# Reading a minibinder interface on aspartyl-tRNA synthetase

The surface this binder covers is a patch of exposed strand edges, hydrophobic side chains and charged loops. It belongs to an aspartyl-tRNA synthetase from Rhodobacterales, and the sequence shown may be just one domain of that protein.

Target: MIKNQYLGALCAVFMTSSAYAETERGPVTNLPMPRFVSMKTNEGNVRRGPSLTHRIDWVFKHEDMPLMVVGEYGHWRRVLDADGQGGWMHFRLLSGVRTVTIEKNRTPMRRKPYEGSEAVAFAEDGVIARLGECTLDWCKISAGKIRGWVKKGEIWGVGKNELRD

Starting binder, a 78-residue minibinder: MEEPVIKAGDFKPSNPRPFVLLNLEKLEATIYVNGAILKVIKASSEEELLRRLSELLKKKGGDYEIKQITTEEEEKLQ

Backbone model:
Amino acid sequence: MIKNQYLGALCAVFMTSSAYAETERGPVTNLPMPRFVSMKTNEGNVRRGPSLTHRIDWVFKHEDMPLMVVGEYGHWRRVLDADGQGGWMHFRLLSGVRTVTIEKNRTPMRRKPYEGSEAVAFAEDGVIARLGECTLDWCKISAGKIRGWVKKGEIWGVGKNELRD
Amino acid sequence: MEEPVIKAGDFKPSNPRPFVLLNLEKLEATIYVNGAILKVIKASSEEELLRRLSELLKKKGGDYEIKQITTEEEEKLQ
Repeated sequence: MIKNQYLGALCAVFMTSSAYAETERGPVTNLPMPRFVSMKTNEGNVRRGPSLTHRIDWVFKHEDMPLMVVGEYGHWRRVLDADGQGGWMHFRLLSGVRTVTIEKNRTPMRRKPYEGSEAVAFAEDGVIARLGECTLDWCKISAGKIRGWVKKGEIWGVGKNELRD
Repeated sequence: MEEPVIKAGDFKPSNPRPFVLLNLEKLEATIYVNGAILKVIKASSEEELLRRLSELLKKKGGDYEIKQITTEEEEKLQ
């Protein structure tokens, strides 16, 4: 313990090693990685590798579907869906517009971000909504003209600790 | 109650749980959630298709309705 006052300076180096802890950045875009994006179209081929010569393993079919970018190569992005399935998609199929998928059937969309606040609507599992403001535990989402707060545990497409204004 | 329900999609299987259209002619499996088409498995053999479908369904859990469909029948749904 006491000979660790010397390591107390090392602990300050650890505290400055949050300055060493790089926010991982995409080697092509210099944007955060991982990061959430969405489908620009209602159909996108998902390939085994980052070119047109690579086999298609999936076709993603839902416009505005949220995806997580986990790799970049040239014009290609390696993406994962809510089930951890994915592969390489051309960047033009993707948008920086943030969306979420409802993951619990009949999720209440609430007037205020707390348990017990009045539900203004219920969303089915699989609904895709625009992502708005987020606190630590809640996000405001919009599905068409209906807006409401949902718990982060009931949606996919937002970081666990992500705050949004 | 009277609160609106925001629906995921228009195609409704007899049960709201996940639903699969299996097309062995095209070697594809189309995955739905609450009537919304989600994604398609594209495979190069029946063995691969069924293996990948099985892995996906095991991961998602719960009961799935699987309907085998011809290409002609599938085109009528679109």

All structures and outcomes here are computed, and none comes from an experiment.

The binder's first strand pairs with the target's backbone at F122 and E124, and its fourth strand pairs at target D57, V59 and K61. Its first helix lies by target R55, W58 and D83. Edits always refer to the binder. Each mutant is made from and compared with the baseline, the best design so far, which is initially the starting binder.

## The paired strands

Would P4W/I6V/K12V/E48W leave the binder holding the target any differently from the baseline?

Prediction: Yes, far more weakly. In the first strand, binder I6 fills a hydrophobic patch. The shorter valine keeps target A123, V127 and I146 but loses M109, A121 and A143. On the helix, W48 gives up a salt bridge to target R55. Binder W4 repeats proline's contacts, and loop position 12 makes no steady contact either way. Lost packing and lost charge pairing could both contribute.

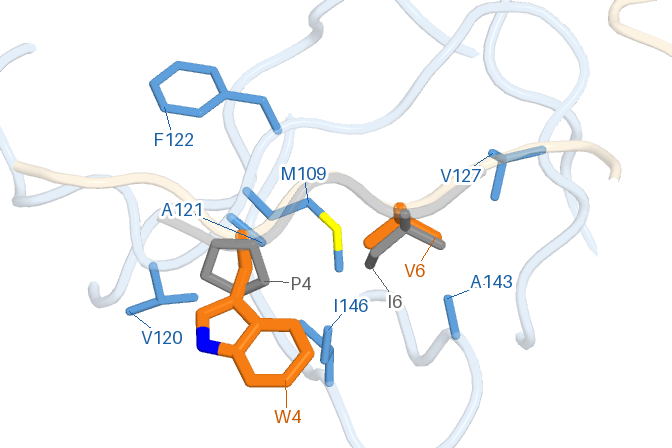
I6V and P4W near target M109, A121, F122 and I146, with old side chains gray, new ones orange and target residues blue. Only one of the repeated predictions is pictured each time, with dashes for its possible hydrogen bonds; the text follows the consensus of the predictions, so the two can differ.

Is it true that V5E/V40Y would leave binding unaffected?

Prediction: No, binding would drop sharply, and the model cannot place the binder reliably. Binder V5, in the first strand, only grazes the target. V40, in the fourth, pairs with the backbone of target V59 and rests against K61. A bulky tyrosine may crowd that pairing, but the new charge at position 5 cannot be ruled out.

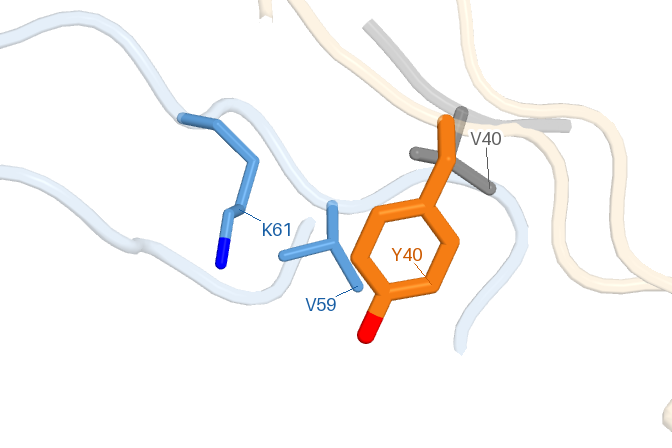
V40Y beside target V59 and K61.

How does K7R/L38P change affinity for the target?

Prediction: It probably lowers it greatly, with no dependable binding pose. Binder K7 lies in a loop against target E124, and arginine preserves its charge. Fourth-strand L38 touches target M65 and pairs with the backbone of K61. Proline has no amide hydrogen to donate and fits strands poorly, making it the likelier culprit.

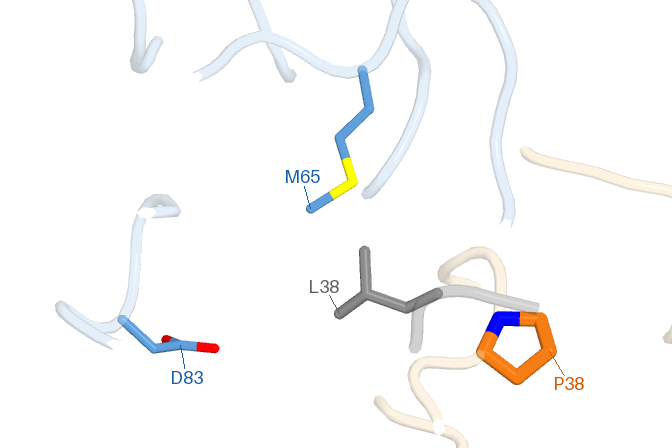
L38P with target M65 and D83.

Does I6Y/K39W improve binding, or is it a liability?

Prediction: It is a major liability. Binder Y6 leaves the hydrophobic patch and hydrogen-bonds to target R106 and E124, while the first strand shifts along the target, suggesting that the ring does not fit. In the fourth strand, W39 still lies against target W58 and F60 and adds M65. However, lysine's salt bridges to target D81 and D83 give way to a hydrogen bond with D81.

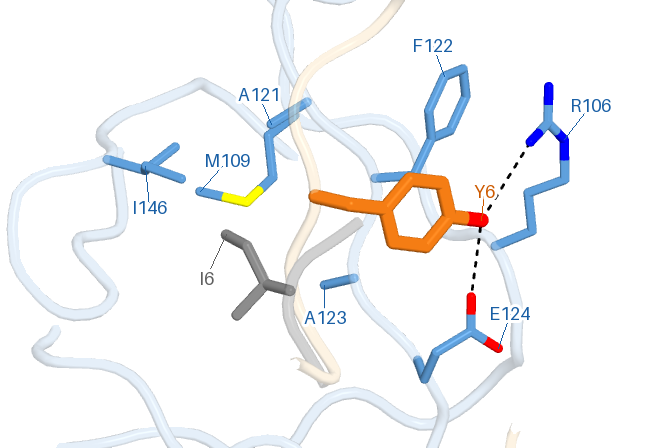
I6Y among target R106, M109, F122, E124 and I146.

Would E3D/P4S/I37T/E48A make the binder grip any differently from the baseline?

Prediction: Yes, much more weakly. Binder D3, just before the first strand, no longer reaches target F122, and A48 cannot form the salt bridge with target R55. Binder S4 and T37 keep the contacts of their predecessors, though with more polar side chains. Several small losses may be adding up.

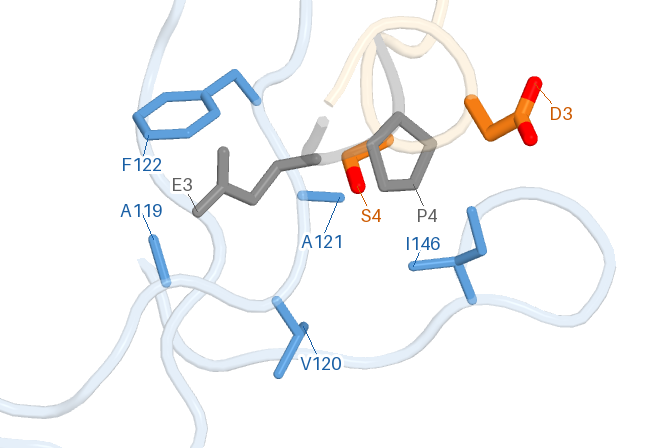
P4S and E3D near target V120, A121 and F122.

Is it true that P4V/L38M would leave binding unchanged?

Prediction: No, binding would rise. Binder V4 keeps proline's contact with target A121 and its pairing with F122, and valine is well suited to a strand. Flexible M38 stays paired with target K61 but trades M65 for H62 and G126. Binder E3 also gains a salt bridge to target R106. Either edit could be responsible, and both are carried into the new baseline.

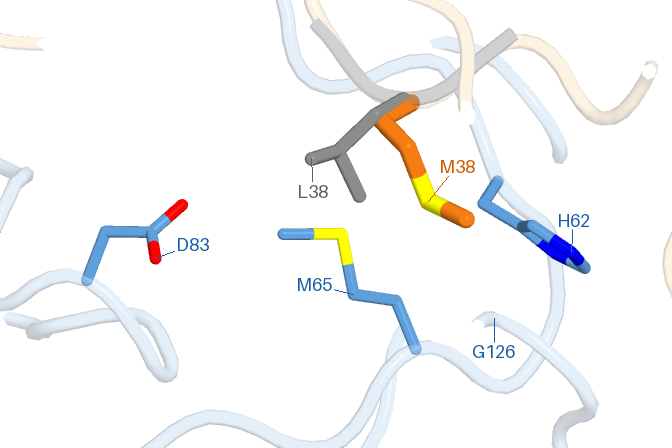
L38M with target H62, M65, D83 and G126.

## The helix and the charged rim

How does R17N/K60R change affinity?

Prediction: It probably leaves it about the same. Binder N17 hydrogen-bonds to target D125 from a loop position that had no steady contact. On the helix, R60 keeps lysine's salt bridge to target D83 and adds another to D125. Exposed polar contacts compete with water, which may be why they bring so little here. Neither edit is kept.

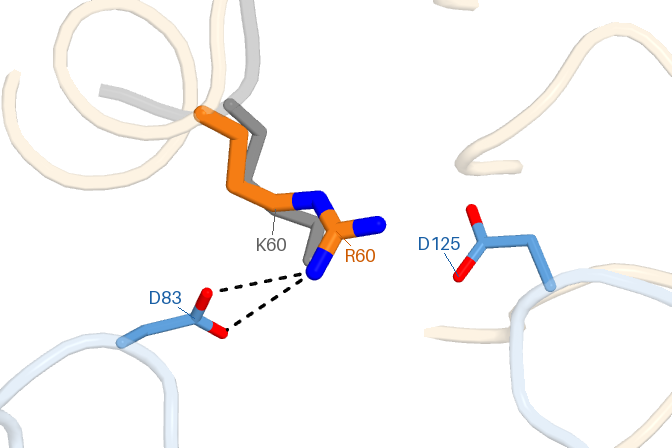
K60R between target D83 and D125.

Is V4L/I37T/E48D/R52I a help to binding or a liability?

Prediction: It is a serious liability. Binder L4 adds a contact with target I146, and T37 still touches target K61. On the helix, the shorter D48 loses the salt bridge to target R55. Binder I52 rests on target W58 in place of arginine's hydrogen bond to the D57 backbone, and binder L56 loses its own contact with W58. The new hydrophobic contacts apparently do not repay these losses.

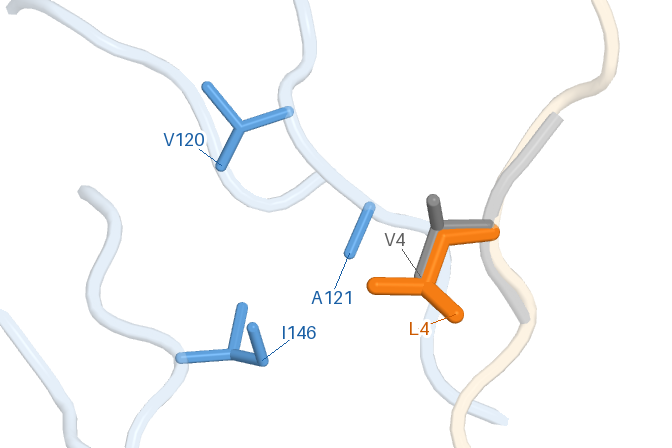
V4L beside target V120, A121 and I146.

Would A8D/I37E change how tightly the binder holds?

Prediction: Yes, it would hold more weakly. Binder A8 sits in a loop against target G126 and V127, with a backbone hydrogen bond to E124. Aspartate loses that bond and the G126 contact, and engages target H62. Binder M38 loses G126 too. E37 gains a salt bridge to target K61, but this seems not to offset the disturbance around the loop.

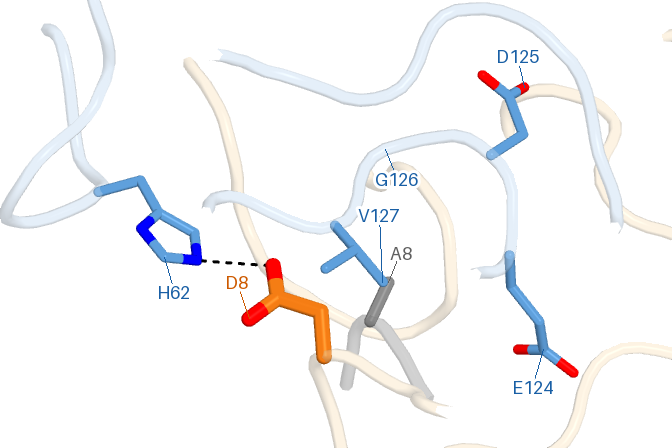
A8D near target H62, E124, G126 and V127.

Is it true that P16A/R17N/K59R/K60R would make no difference to binding?

Prediction: No, binding would strengthen. On the helix, binder R59 hydrogen-bonds to the backbone of target D83, which lysine only brushes in the baseline. R60 keeps the salt bridge to D83. Binder N17 reaches target D125, and binder K12 gains a salt bridge to target E124. Loop position 16 has no steady contact before or after. Since R17N/K60R alone is neutral, the gain seems to need P16A, K59R or both. All four edits join the baseline.

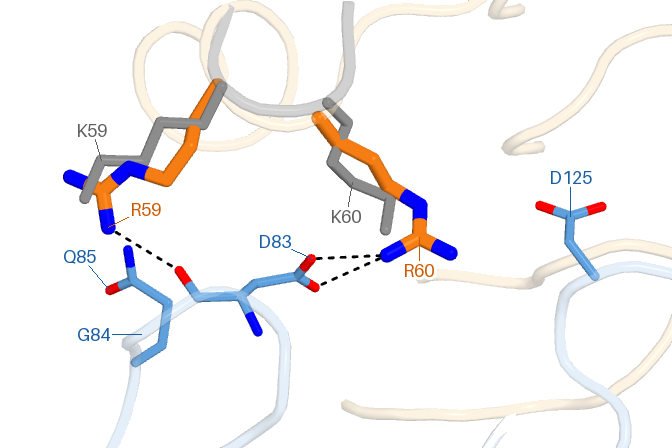
K59R and K60R near target D83, G84, Q85 and D125.

## The binder's loops and first strand

What does A8E/N34Y/K39V/L56H do to affinity?

Prediction: It probably lowers it steeply, and no convincing complex emerges. In the baseline, binder A8 fits against target G126 and V127, and loop residue N34 hydrogen-bonds to target N105 and D125. Binder K39 pairs with the target's D81 and D83, while helix residue L56 touches target W58. Each replacement changes size or polarity at a contact site, so the blame cannot be assigned.

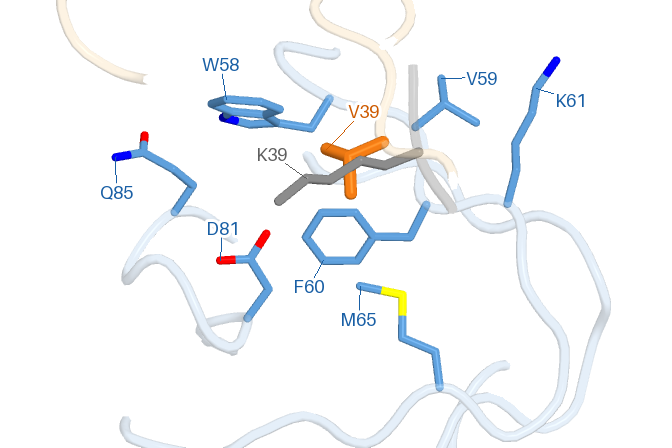
K39V near target W58, F60 and D81.

Does I6P/K12L/N17V/I37V improve binding, or work against it?

Prediction: It works strongly against it. Binder P6 loses both the hydrophobic patch and the backbone pairing, and binder E3 and V4 come away as well. L12 and V17 cannot make the polar links to target E124 and D125, while V37 stays on target K61. Proline most plausibly unzips the first strand from the target.

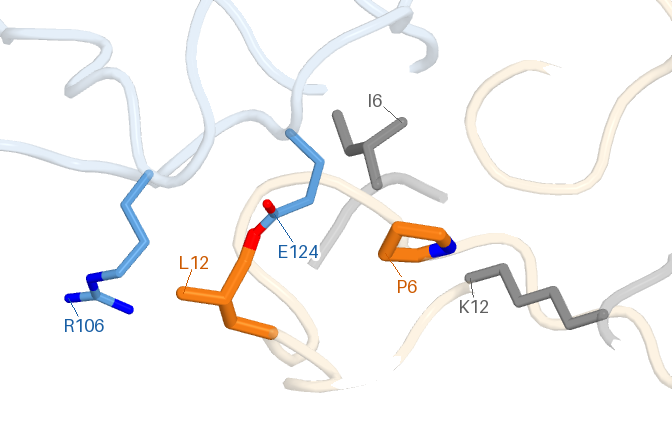
I6P and K12L with target R106 and E124, the old binder laid onto the new pose.

Would the V5M/A8Q/K12Q/A36M mutant bind any differently from the baseline?

Prediction: Yes, far more weakly. Binder M5 settles against target R106 and F122 to E124, and fourth-strand M36 against target H62, where both positions previously only skimmed the surface. Binder Q8 bonds to the backbone of target I128 but loses E124 and G126. Q12 loses the salt bridge to target E124, and binder N34 lets go of target N105. Extra packing seems a poor exchange for this polar network.

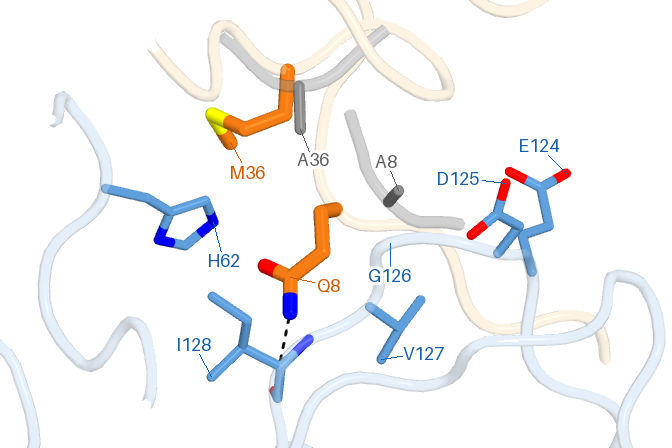
A8Q and A36M near target H62, E124, G126, V127 and I128.

Is it true that N34H/A36H would leave binding as it is?

Prediction: No, binding would drop. Binder H34 still hydrogen-bonds to target D125 and now touches E103 and G126, but it loses N105 and E124. H36, like alanine, hardly meets target H62. Farther off, binder I6 loses target M109 and A143, and binder K12 loses its salt bridge. The larger rings may nudge the binder out of its seat.

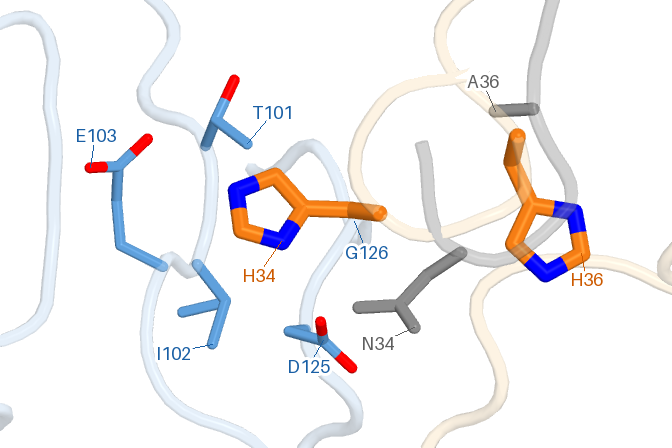
N34H and A36H near target E103, D125 and G126, the old binder laid onto the new pose.

## The fourth strand and its neighbors

How does M38I/K42R affect affinity?

Prediction: It probably leaves it essentially unchanged. Binder I38 gives up target H62 and G126, R42 shifts from target V59 to I56, and binder R52 loses a salt bridge to target D57. Both edited positions keep their backbone pairing, which may matter more here than the exact side chain. The baseline stays as it is.

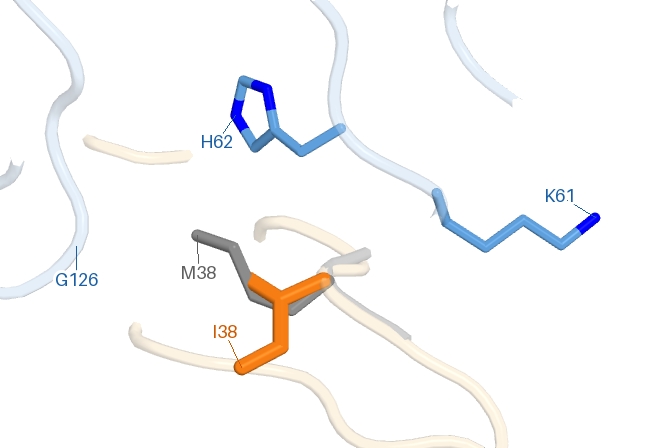
M38I near target K61, H62 and G126.

Does K39D/R59M improve binding, or is it a liability?

Prediction: It is a severe liability, and the binder finds no reliable position. Binder K39 lays its long chain across target W58 and F60 and offers a positive tip to D81 and D83. Aspartate is short and would be expected to repel those acids. M59 also removes the side chain that hydrogen-bonds to the backbone of target D83, so the reversed charge is a likely but unproven cause.

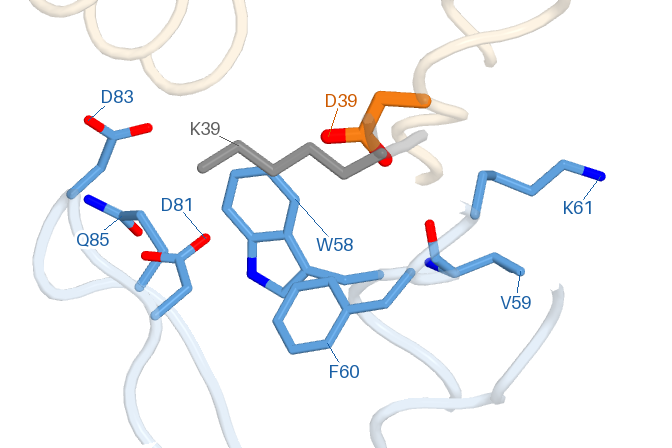
K39D near target W58, F60, D81 and D83, the mutant laid onto the earlier design's pose.

## What this target wants from a binder

The best design carries P4V/P16A/R17N/L38M/K59R/K60R. It is predicted to bind far better than the starting binder, with a confidently modelled interface.

Final binder: MEEVVIKAGDFKPSNANPFVLLNLEKLEATIYVNGAIMKVIKASSEEELLRRLSELLKRRGGDYEIKQITTEEEEKLQ

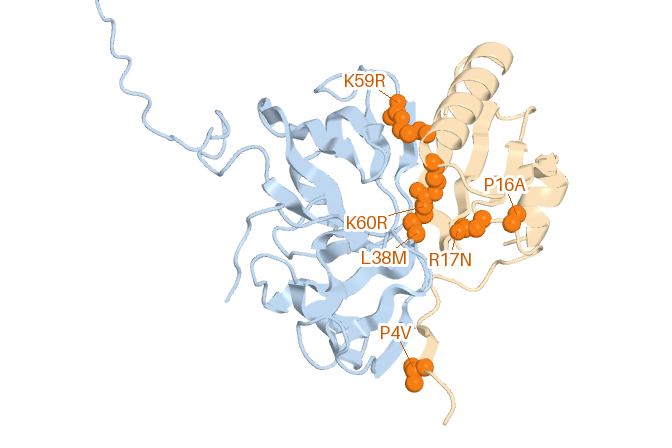
The whole final complex, with the target pale blue, the binder pale orange and side chains that differ from the start as orange spheres.

Every mutant combines edits, so conclusions about single positions are inferences. The predictions favor intact backbone pairing by binder positions 4 and 6 on one side and 38, 40 and 42 on the other. They favor isoleucine at 6 to fill the patch around target M109, V127 and I146, and lysine at 39 to span the target's aromatic residues and reach D81 and D83. Valine suits 4 and 40, while 38 accepts methionine or isoleucine, and 42 lysine or arginine.

Around these strands, they favor a small alanine at binder position 8, asparagine at 34 for target N105 and D125, and glutamate at 48 for target R55. Arginines at binder positions 59 and 60 suit target D83. They disfavor proline at 6 or 38, a smaller or aromatic residue at 6, bulk at 8 or 40, and loss of the positive charge at 39, even when the mutant gains new contacts elsewhere.